The target is a histidine kinase from Phyllobacterium brassicacearum.

Target sequence: MPQQVSMAFALPGGEKSTPSRNRPIDLVHLTRETFGNRALEIEILNLFSRQICGIVDRLAHANPDDRVRLAKSLKGSARAIGAFRVAEMAEAVEQAPSDLRKIKDLRPVIDDTRDYIAAITR

Starting nanobody, numbered sequentially along its chain: QVQLVESGGALVQPGGSLRLSCAASGFIFRLSILRWYRQAPGKEREWVAGMVPFLGSTSYEDSVKGRFTISRDDARNTVYLQMNSLKPEDTAVYYCNVLGRRNYWGQGTQVTVSS

A model of the two together, with the target as the first chain:
């Protein structure tokens, strides 16, 4: 069976051949950071998926100081794995913690990211 | 290319404390998962504590929760296990483990808790 690292170059579900930043996770980035260790890649993806489960609700219910801390944490972990759109939106929340519109806008991106992870780790 | 060297194992009395160190001689990747395991005589190696640095999370086996703390010092490329309130059942060889480019293990350091 080929390692799921090879899926870094395949588009799950017939997705468009767009720049890697249009995918929820830049798999070229992740594979580079894990040096092609597929077991590590899968574990990291599943851990991140669990971390971001419910993150929108946690951000929405947090006081502003905790919201900044949560957003900064999400930004860092998202950048590390190549979830760059999540990272950008987390930064927007960090910079404007009172703007709840930014938290609401994060939900579809989080959902898409979790769905994508589920699809590429099956 | 990562070599892990544990140190700090010793003979201590029950209720004592030890800090184990795991010095890495190679690069530990940002996305690595850091763990401590232990193996008592005649038993299988068991997981003790884990750390996922990029998520800022730690986890512990139930029997050591509240007594043991995993941490790391990036500047020294070292993983620690602070062990407090030691019990005879903590007697084991302790192993550092890094899951990164490969699954790296140290040689182990002996911890003995005996009156």
């Amino acid at each position: 069976m080929p390692q799921q690292v090879s899926m870094a170059f395949a588009l799950p579900g017939g997705e468009k051949s767009t720049p890697s930043r249009n995918r929820p996770i830049d798999l070229v980035h992740l594979t580079r950071e894990t040096f092609g260790n597929r077991a590590l890649e899968i574990e990291i993806l599943n851990l991140f998926s669990r971390q971001i489960c419910g993150i929108v609700d946690r951000l929405a219910h947090a006081n502003p100081d905790d919201r900044v801390r949560l957003a900064k944490s999400l930004k860092g972990s998202a950048r590390a794995i190549g979830a760059f759109r999540v990272a950008e939106m987390a930064e927007a929340v960090e910079q404007a913690p009172s703007d709840l519109r930014k938290i609401k806008d994060l939900r579809p991106v989080i959902d898409d990211t979790r769905d994508y992870i589920a699809a590429i780790t099956r | 290319q990562v070599q892990l060297v544990e140190s700090g194992g010793a003979l201590v009395q029950p209720g004592g404390s030890l800090r184990l160190s795991c010095a890495a001689s190679g690069f530990i990747f940002r996305l690595s998962i850091l763990r401590w395991y232990r193996q008592a005589p005649g038993k299988e190696r068991e997981w003790v504590a884990g750390m996922v640095p990029f998520l800022g999370s730690t986890s512990y086996e139930d029997s050591v929760k509240g007594r043991f703390t995993i941490s790391r010092d990036d500047a020294r490329n070292t993983v620690y296990l602070q062990m407090n309130s030691l019990k005879p059942e903590d007697t084991a060889v302790y192993y550092c483990n890094v899951l990164g480019r490969r699954n790296y293990w140290g040689q182990g350091t002996q911890v003995t808790v005996s009156s």

All structures and binding effects described here were computed, not measured.

The first round, N103Q in the nanobody's CDR3, was predicted to weaken binding sharply. N103 had no stable contact with the target, so the contacts do not explain why the variant lacked a reliable binding pose. The starting design remained the template.

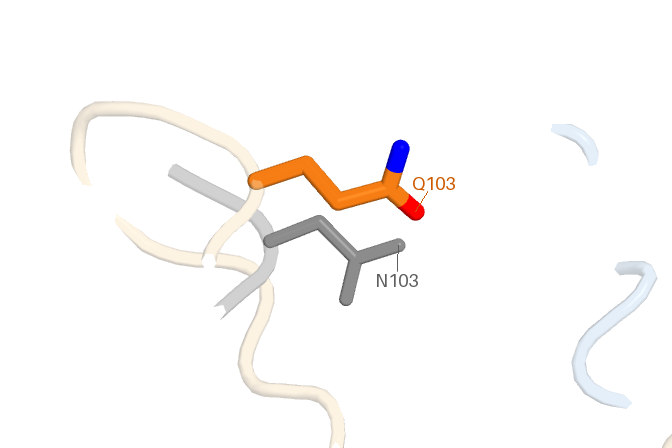
N103Q, with no target residue close enough to draw; close-ups show old side chains in gray, new ones in orange and target residues in blue. Only one of the repeated predictions is pictured each time, with dashes for its possible hydrogen bonds; the text goes by what most predictions agree on, which may be fewer bonds.

I33A, in CDR1, was expected to reduce affinity. The isoleucine had rested against L40 and E43 on a target helix. Alanine was probably too short to cover that surface, and the variant, which could not be placed with confidence, was dropped.

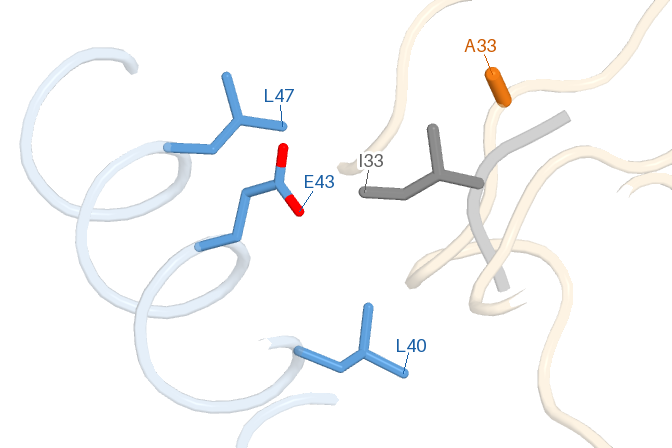
I33A beside target L40, E43 and L47.

With G100R in CDR3, the complex was predicted to be greatly destabilized. The glycine's backbone had hydrogen-bonded to N37 in a target loop, whereas the variant had no dependable pose. A long side chain may not fit where the backbone approaches so closely, and glycine stayed.

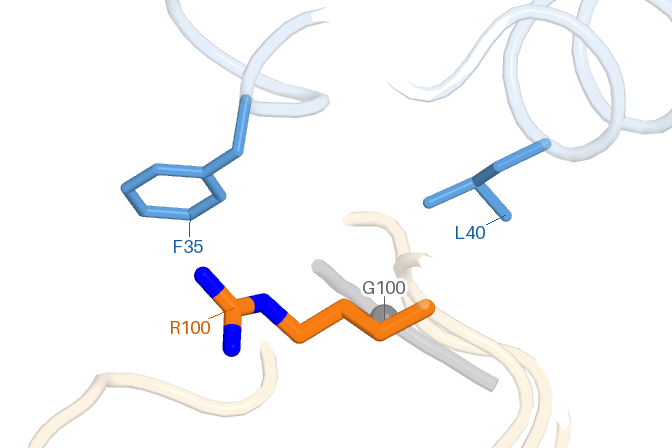
G100R near target F35 and L40.

The next round, F54R/L99F, was expected to enhance affinity substantially. In CDR2, F54 had lain against target I44, S77, A80 and I81; arginine kept the A80 contact and formed a salt bridge with target E33. In CDR3, L99 had touched only target L40, while the larger phenylalanine also reached N37, A39 and E43.

Elsewhere, binder R30 gained a hydrogen bond to the backbone of target R32 and packing against E33 and F35, while binder V52 and L55 left target L47. This round alone could not divide the credit between the replacements. Both entered the template.

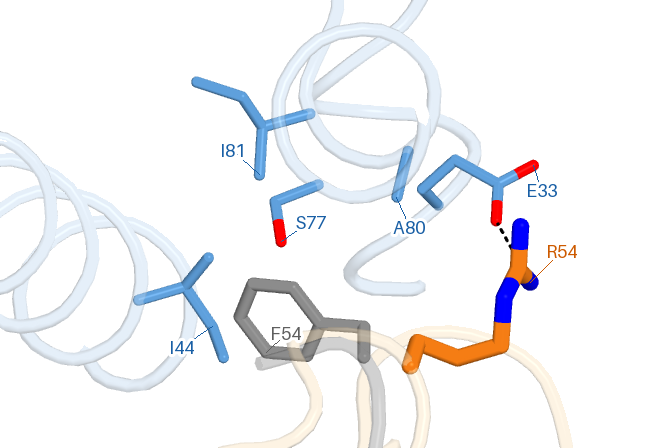
F54R among target E33, I44, S77, A80 and I81.

L55E, in CDR2, was predicted to weaken binding severely and was discarded. In the new template, the leucine nestled against target I44 and S77, with backbone hydrogen bonds to Q51 and S77. No convincing pose emerged with glutamate, whose charge would be costly to bury on this partly nonpolar surface.

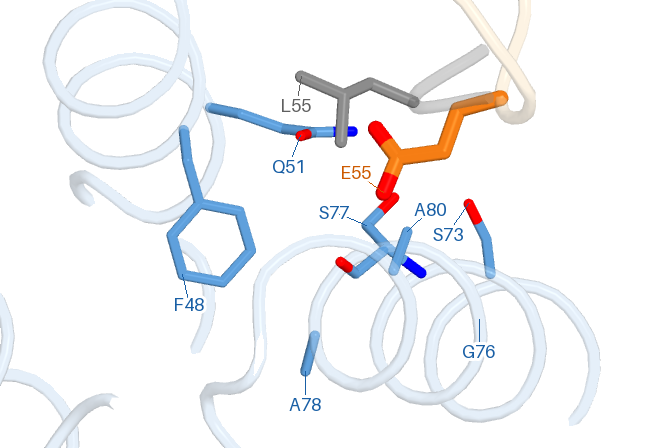
L55E overlaid on the template's pose, near target F48, Q51, S77 and A80.

A large drop in affinity was expected for G100D, so it was not kept. The glycine's backbone bond to target N37 gave way to an uncertain pose. Since opposite charges fared alike here, limited room or a need for glycine's flexibility seemed likelier than a charge effect.

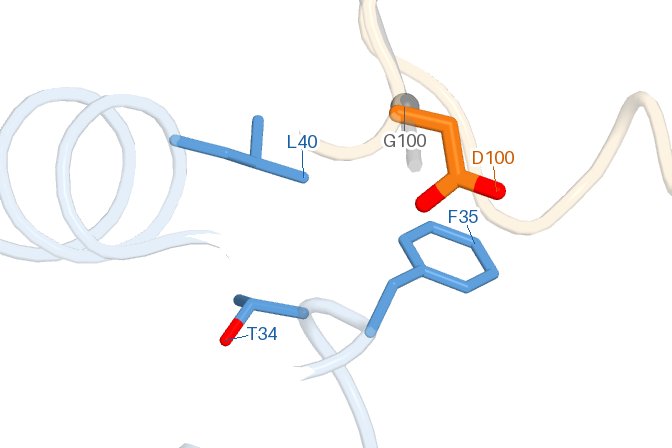
G100D overlaid on the template's pose, beside target T34, F35 and L40.

L55F/F99R was predicted to destabilize the complex greatly, leaving the template unchanged. It put a rigid ring where leucine had met target I44 and S77, and a charge where phenylalanine had covered the patch around target L40. Either could have accounted for the lack of a reliable pose.

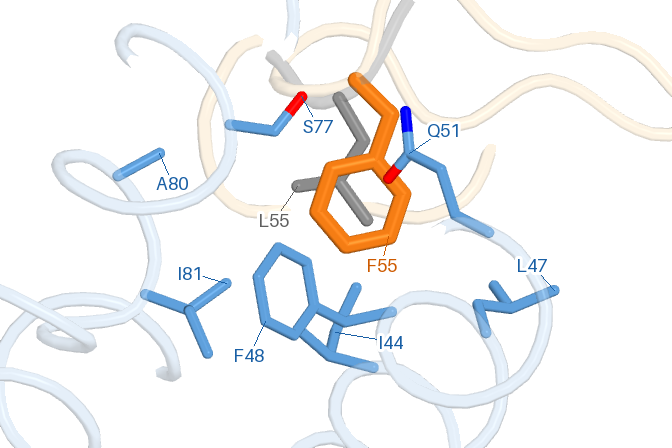
L55F, from L55F/F99R, overlaid on the template's pose near target I44, F48, Q51 and S77.

Binding was predicted to weaken drastically with F99G. This replacement removed the ring that had spanned target N37, A39, L40 and E43, and the variant could not be positioned confidently. That pointed to the ring as an anchor, although added loop flexibility may also have mattered. F99 was retained.

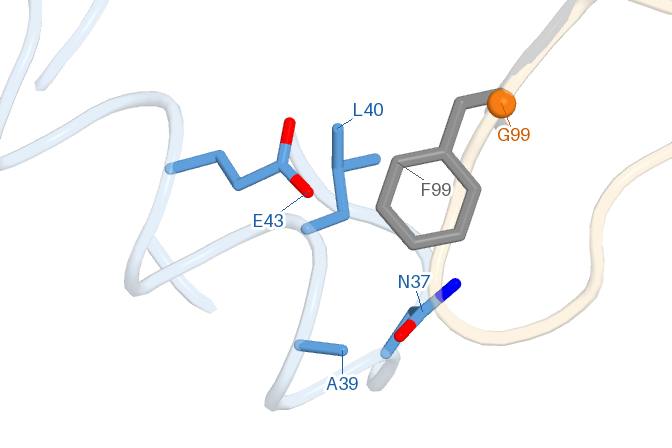
F99G overlaid on the template's pose, facing target N37, A39, L40 and E43.

F29W, in CDR1, was expected to enhance affinity greatly and joined the template. By this stage F29 had no persistent target contact, and tryptophan only grazed target F35. So light a touch does not explain the gain, though the larger ring may have helped shape its own loop.

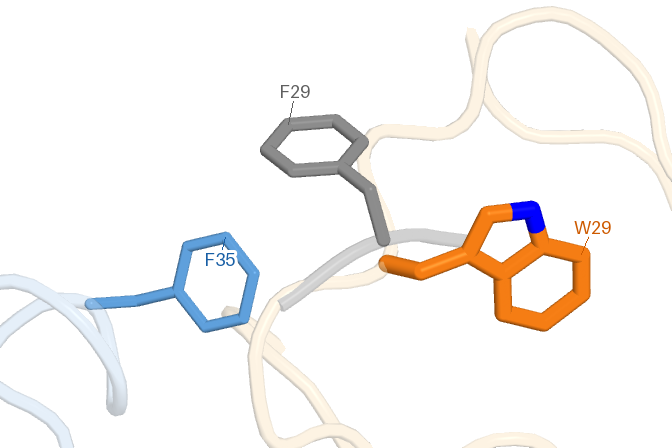
F29W next to target F35.

The reversion R54F was predicted to weaken binding. Phenylalanine packed against target I44, F48, S77, A80 and I81, and binder W29, R30 and L55 gained packing too. However, the salt bridge to target E33 disappeared, as did binder R30's contacts with target R32, E33 and F35. Those interactions apparently outweighed the broader hydrophobic contact. This round isolated a benefit of R54, which stayed.

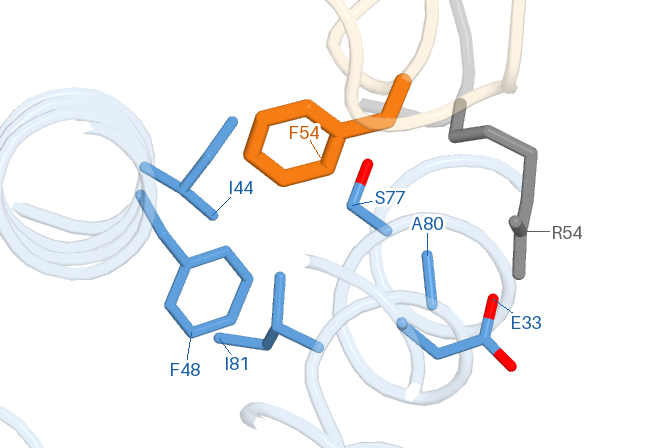
R54F among target E33, I44, F48, S77, A80 and I81.

For L31Y in CDR1, the prediction was a much less stable complex. Leucine had sat among target E33, T34, I44, A80 and I81, with a hydrogen bond between its backbone and that of E33. Tyrosine was probably too bulky for this pocket; it yielded no trustworthy pose and was set aside.

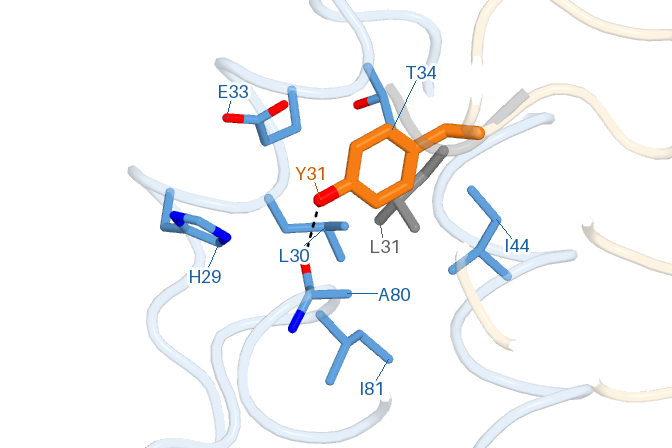
L31Y surrounded by target L30, E33, T34, I44, A80 and I81.

I28H, also in CDR1, was expected to leave affinity essentially unchanged. Both side chains merely brushed target F35, consistent with a tolerant position at the rim of the interface. The template kept isoleucine.

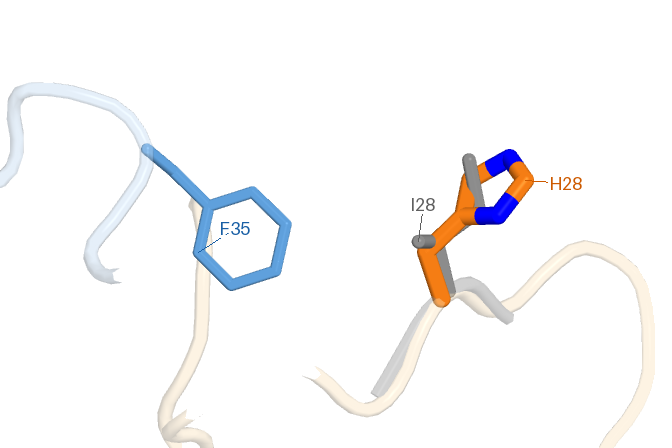
I28H near target F35.

The CDR3 pair F99Y/R101L was predicted to weaken binding considerably and was not adopted. Tyrosine held on to target L40 and E43 but lost N37 and A39, while L101 lay against target F35 as arginine had. The added hydroxyl may have shifted the ring, but the loss of the arginine could also have been responsible.

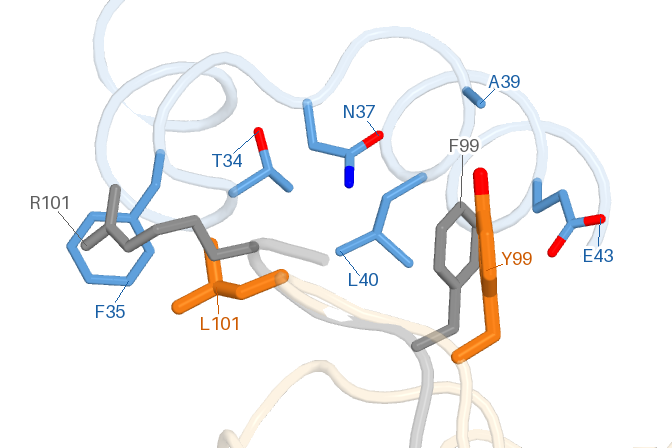
F99Y/R101L with target F35, N37, A39, L40 and E43.

No appreciable change in stability was predicted for G56A in CDR2. Glycine and alanine each only skimmed target Q51, so the extra methyl seemed neither to help nor to obstruct. The template was left as it stood.

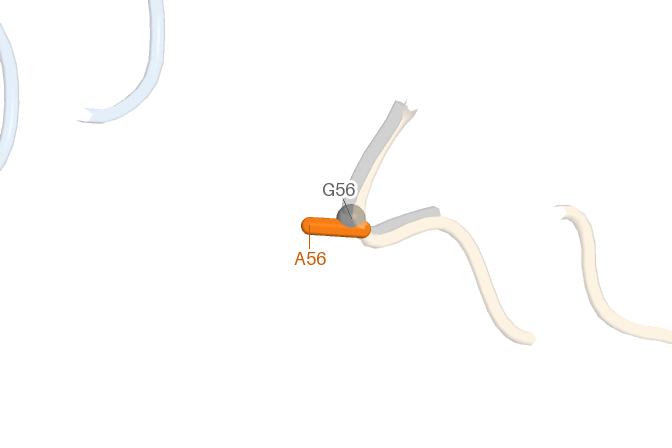
G56A, with no target residue close enough to draw.

W29S was expected to reduce affinity steeply. Where tryptophan had hardly met target F35, serine packed against it and hydrogen-bonded to the backbone of target E33, and binder F27 also reached F35. Yet binder R30 lost its hold on target R32, E33 and F35. Tryptophan, which was kept, may therefore favor a loop shape that positions its neighbor well.

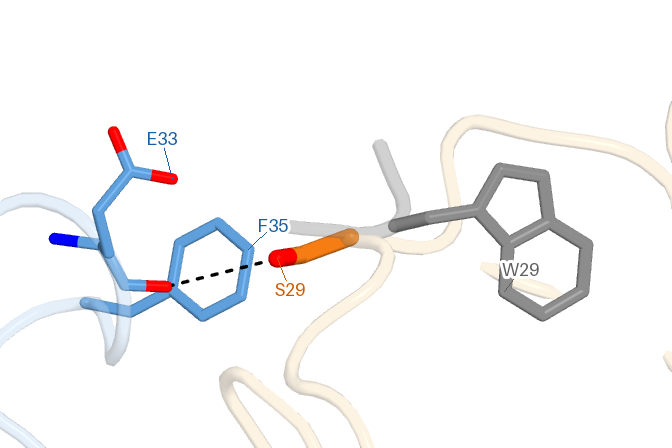
W29S beside target E33 and F35.

I33V/L55I was predicted to destabilize the complex markedly and was dropped. Valine kept target E43 but lost L40 and I44. Isoleucine preserved the backbone bonds to target Q51 and S77 but also lost I44, and binder F99 slipped off E43. The individual effects were not separated, but even these conservative replacements seemed to loosen the fit against the helix.

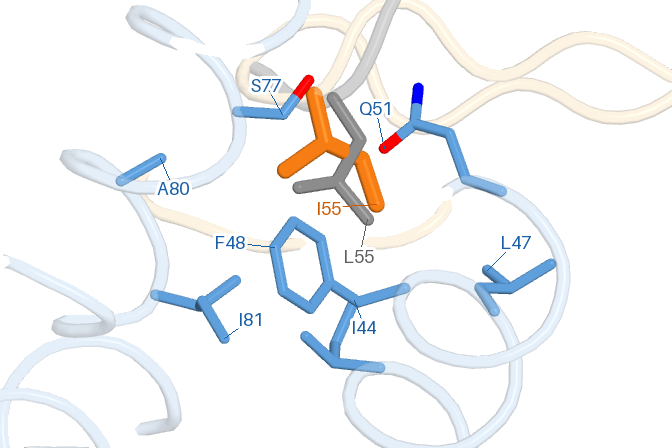
L55I, from I33V/L55I, near target I44, F48, Q51 and S77.

With R54K, predicted binding stayed about the same. Lysine preserved the salt bridge to target E33 while giving up the packing on A80, suggesting that the positive charge mattered most. Arginine remained in the template.

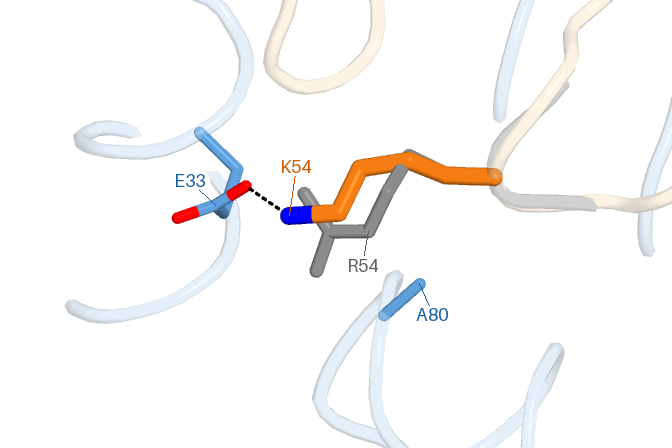
R54K with target E33 and A80.

The best design overall carried F29W/F54R/L99F. It had a confidently modelled interface and was predicted to bind far more strongly than the starting nanobody.

Its sequence: QVQLVESGGALVQPGGSLRLSCAASGFIWRLSILRWYRQAPGKEREWVAGMVPRLGSTSYEDSVKGRFTISRDDARNTVYLQMNSLKPEDTAVYYCNVFGRRNYWGQGTQVTVSS

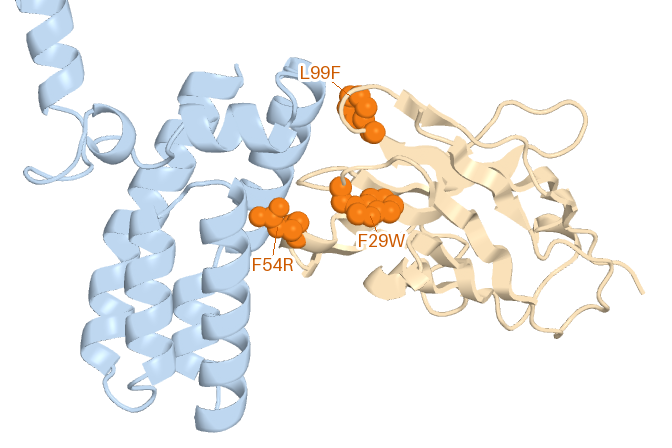
The final complex, with the target in pale blue, the nanobody in pale orange and the side chains that differ from the start as orange spheres.

Against this target, the predictions favored a closely fitted hydrophobic core with charged partners alongside it. The core called for leucine at binder position 31 in the pocket lined by target T34, I44, A80 and I81, isoleucine at 33 against target L40 and I44, leucine at 55 against target I44 and S77, and phenylalanine at 99 over target A39 and L40. Target E33 was best served by arginine or lysine at binder position 54, and target N37 by the backbone of a glycine at 100. Tryptophan was preferred at binder position 29, perhaps to support R30. Binder R30, and R35 with its salt bridge to target E43, were part of the final interface but were never varied.

The predictions argued against shrinking binder residues 29, 33 or 99, enlarging 31, putting a negative charge at 55 or either charge at 100. Positions 28 and 56 tolerated the replacements tried, but little contact was no guarantee of tolerance, as 29 and 103 showed. Nor did new contacts ensure higher predicted affinity when they came at the expense of the interactions around target E33.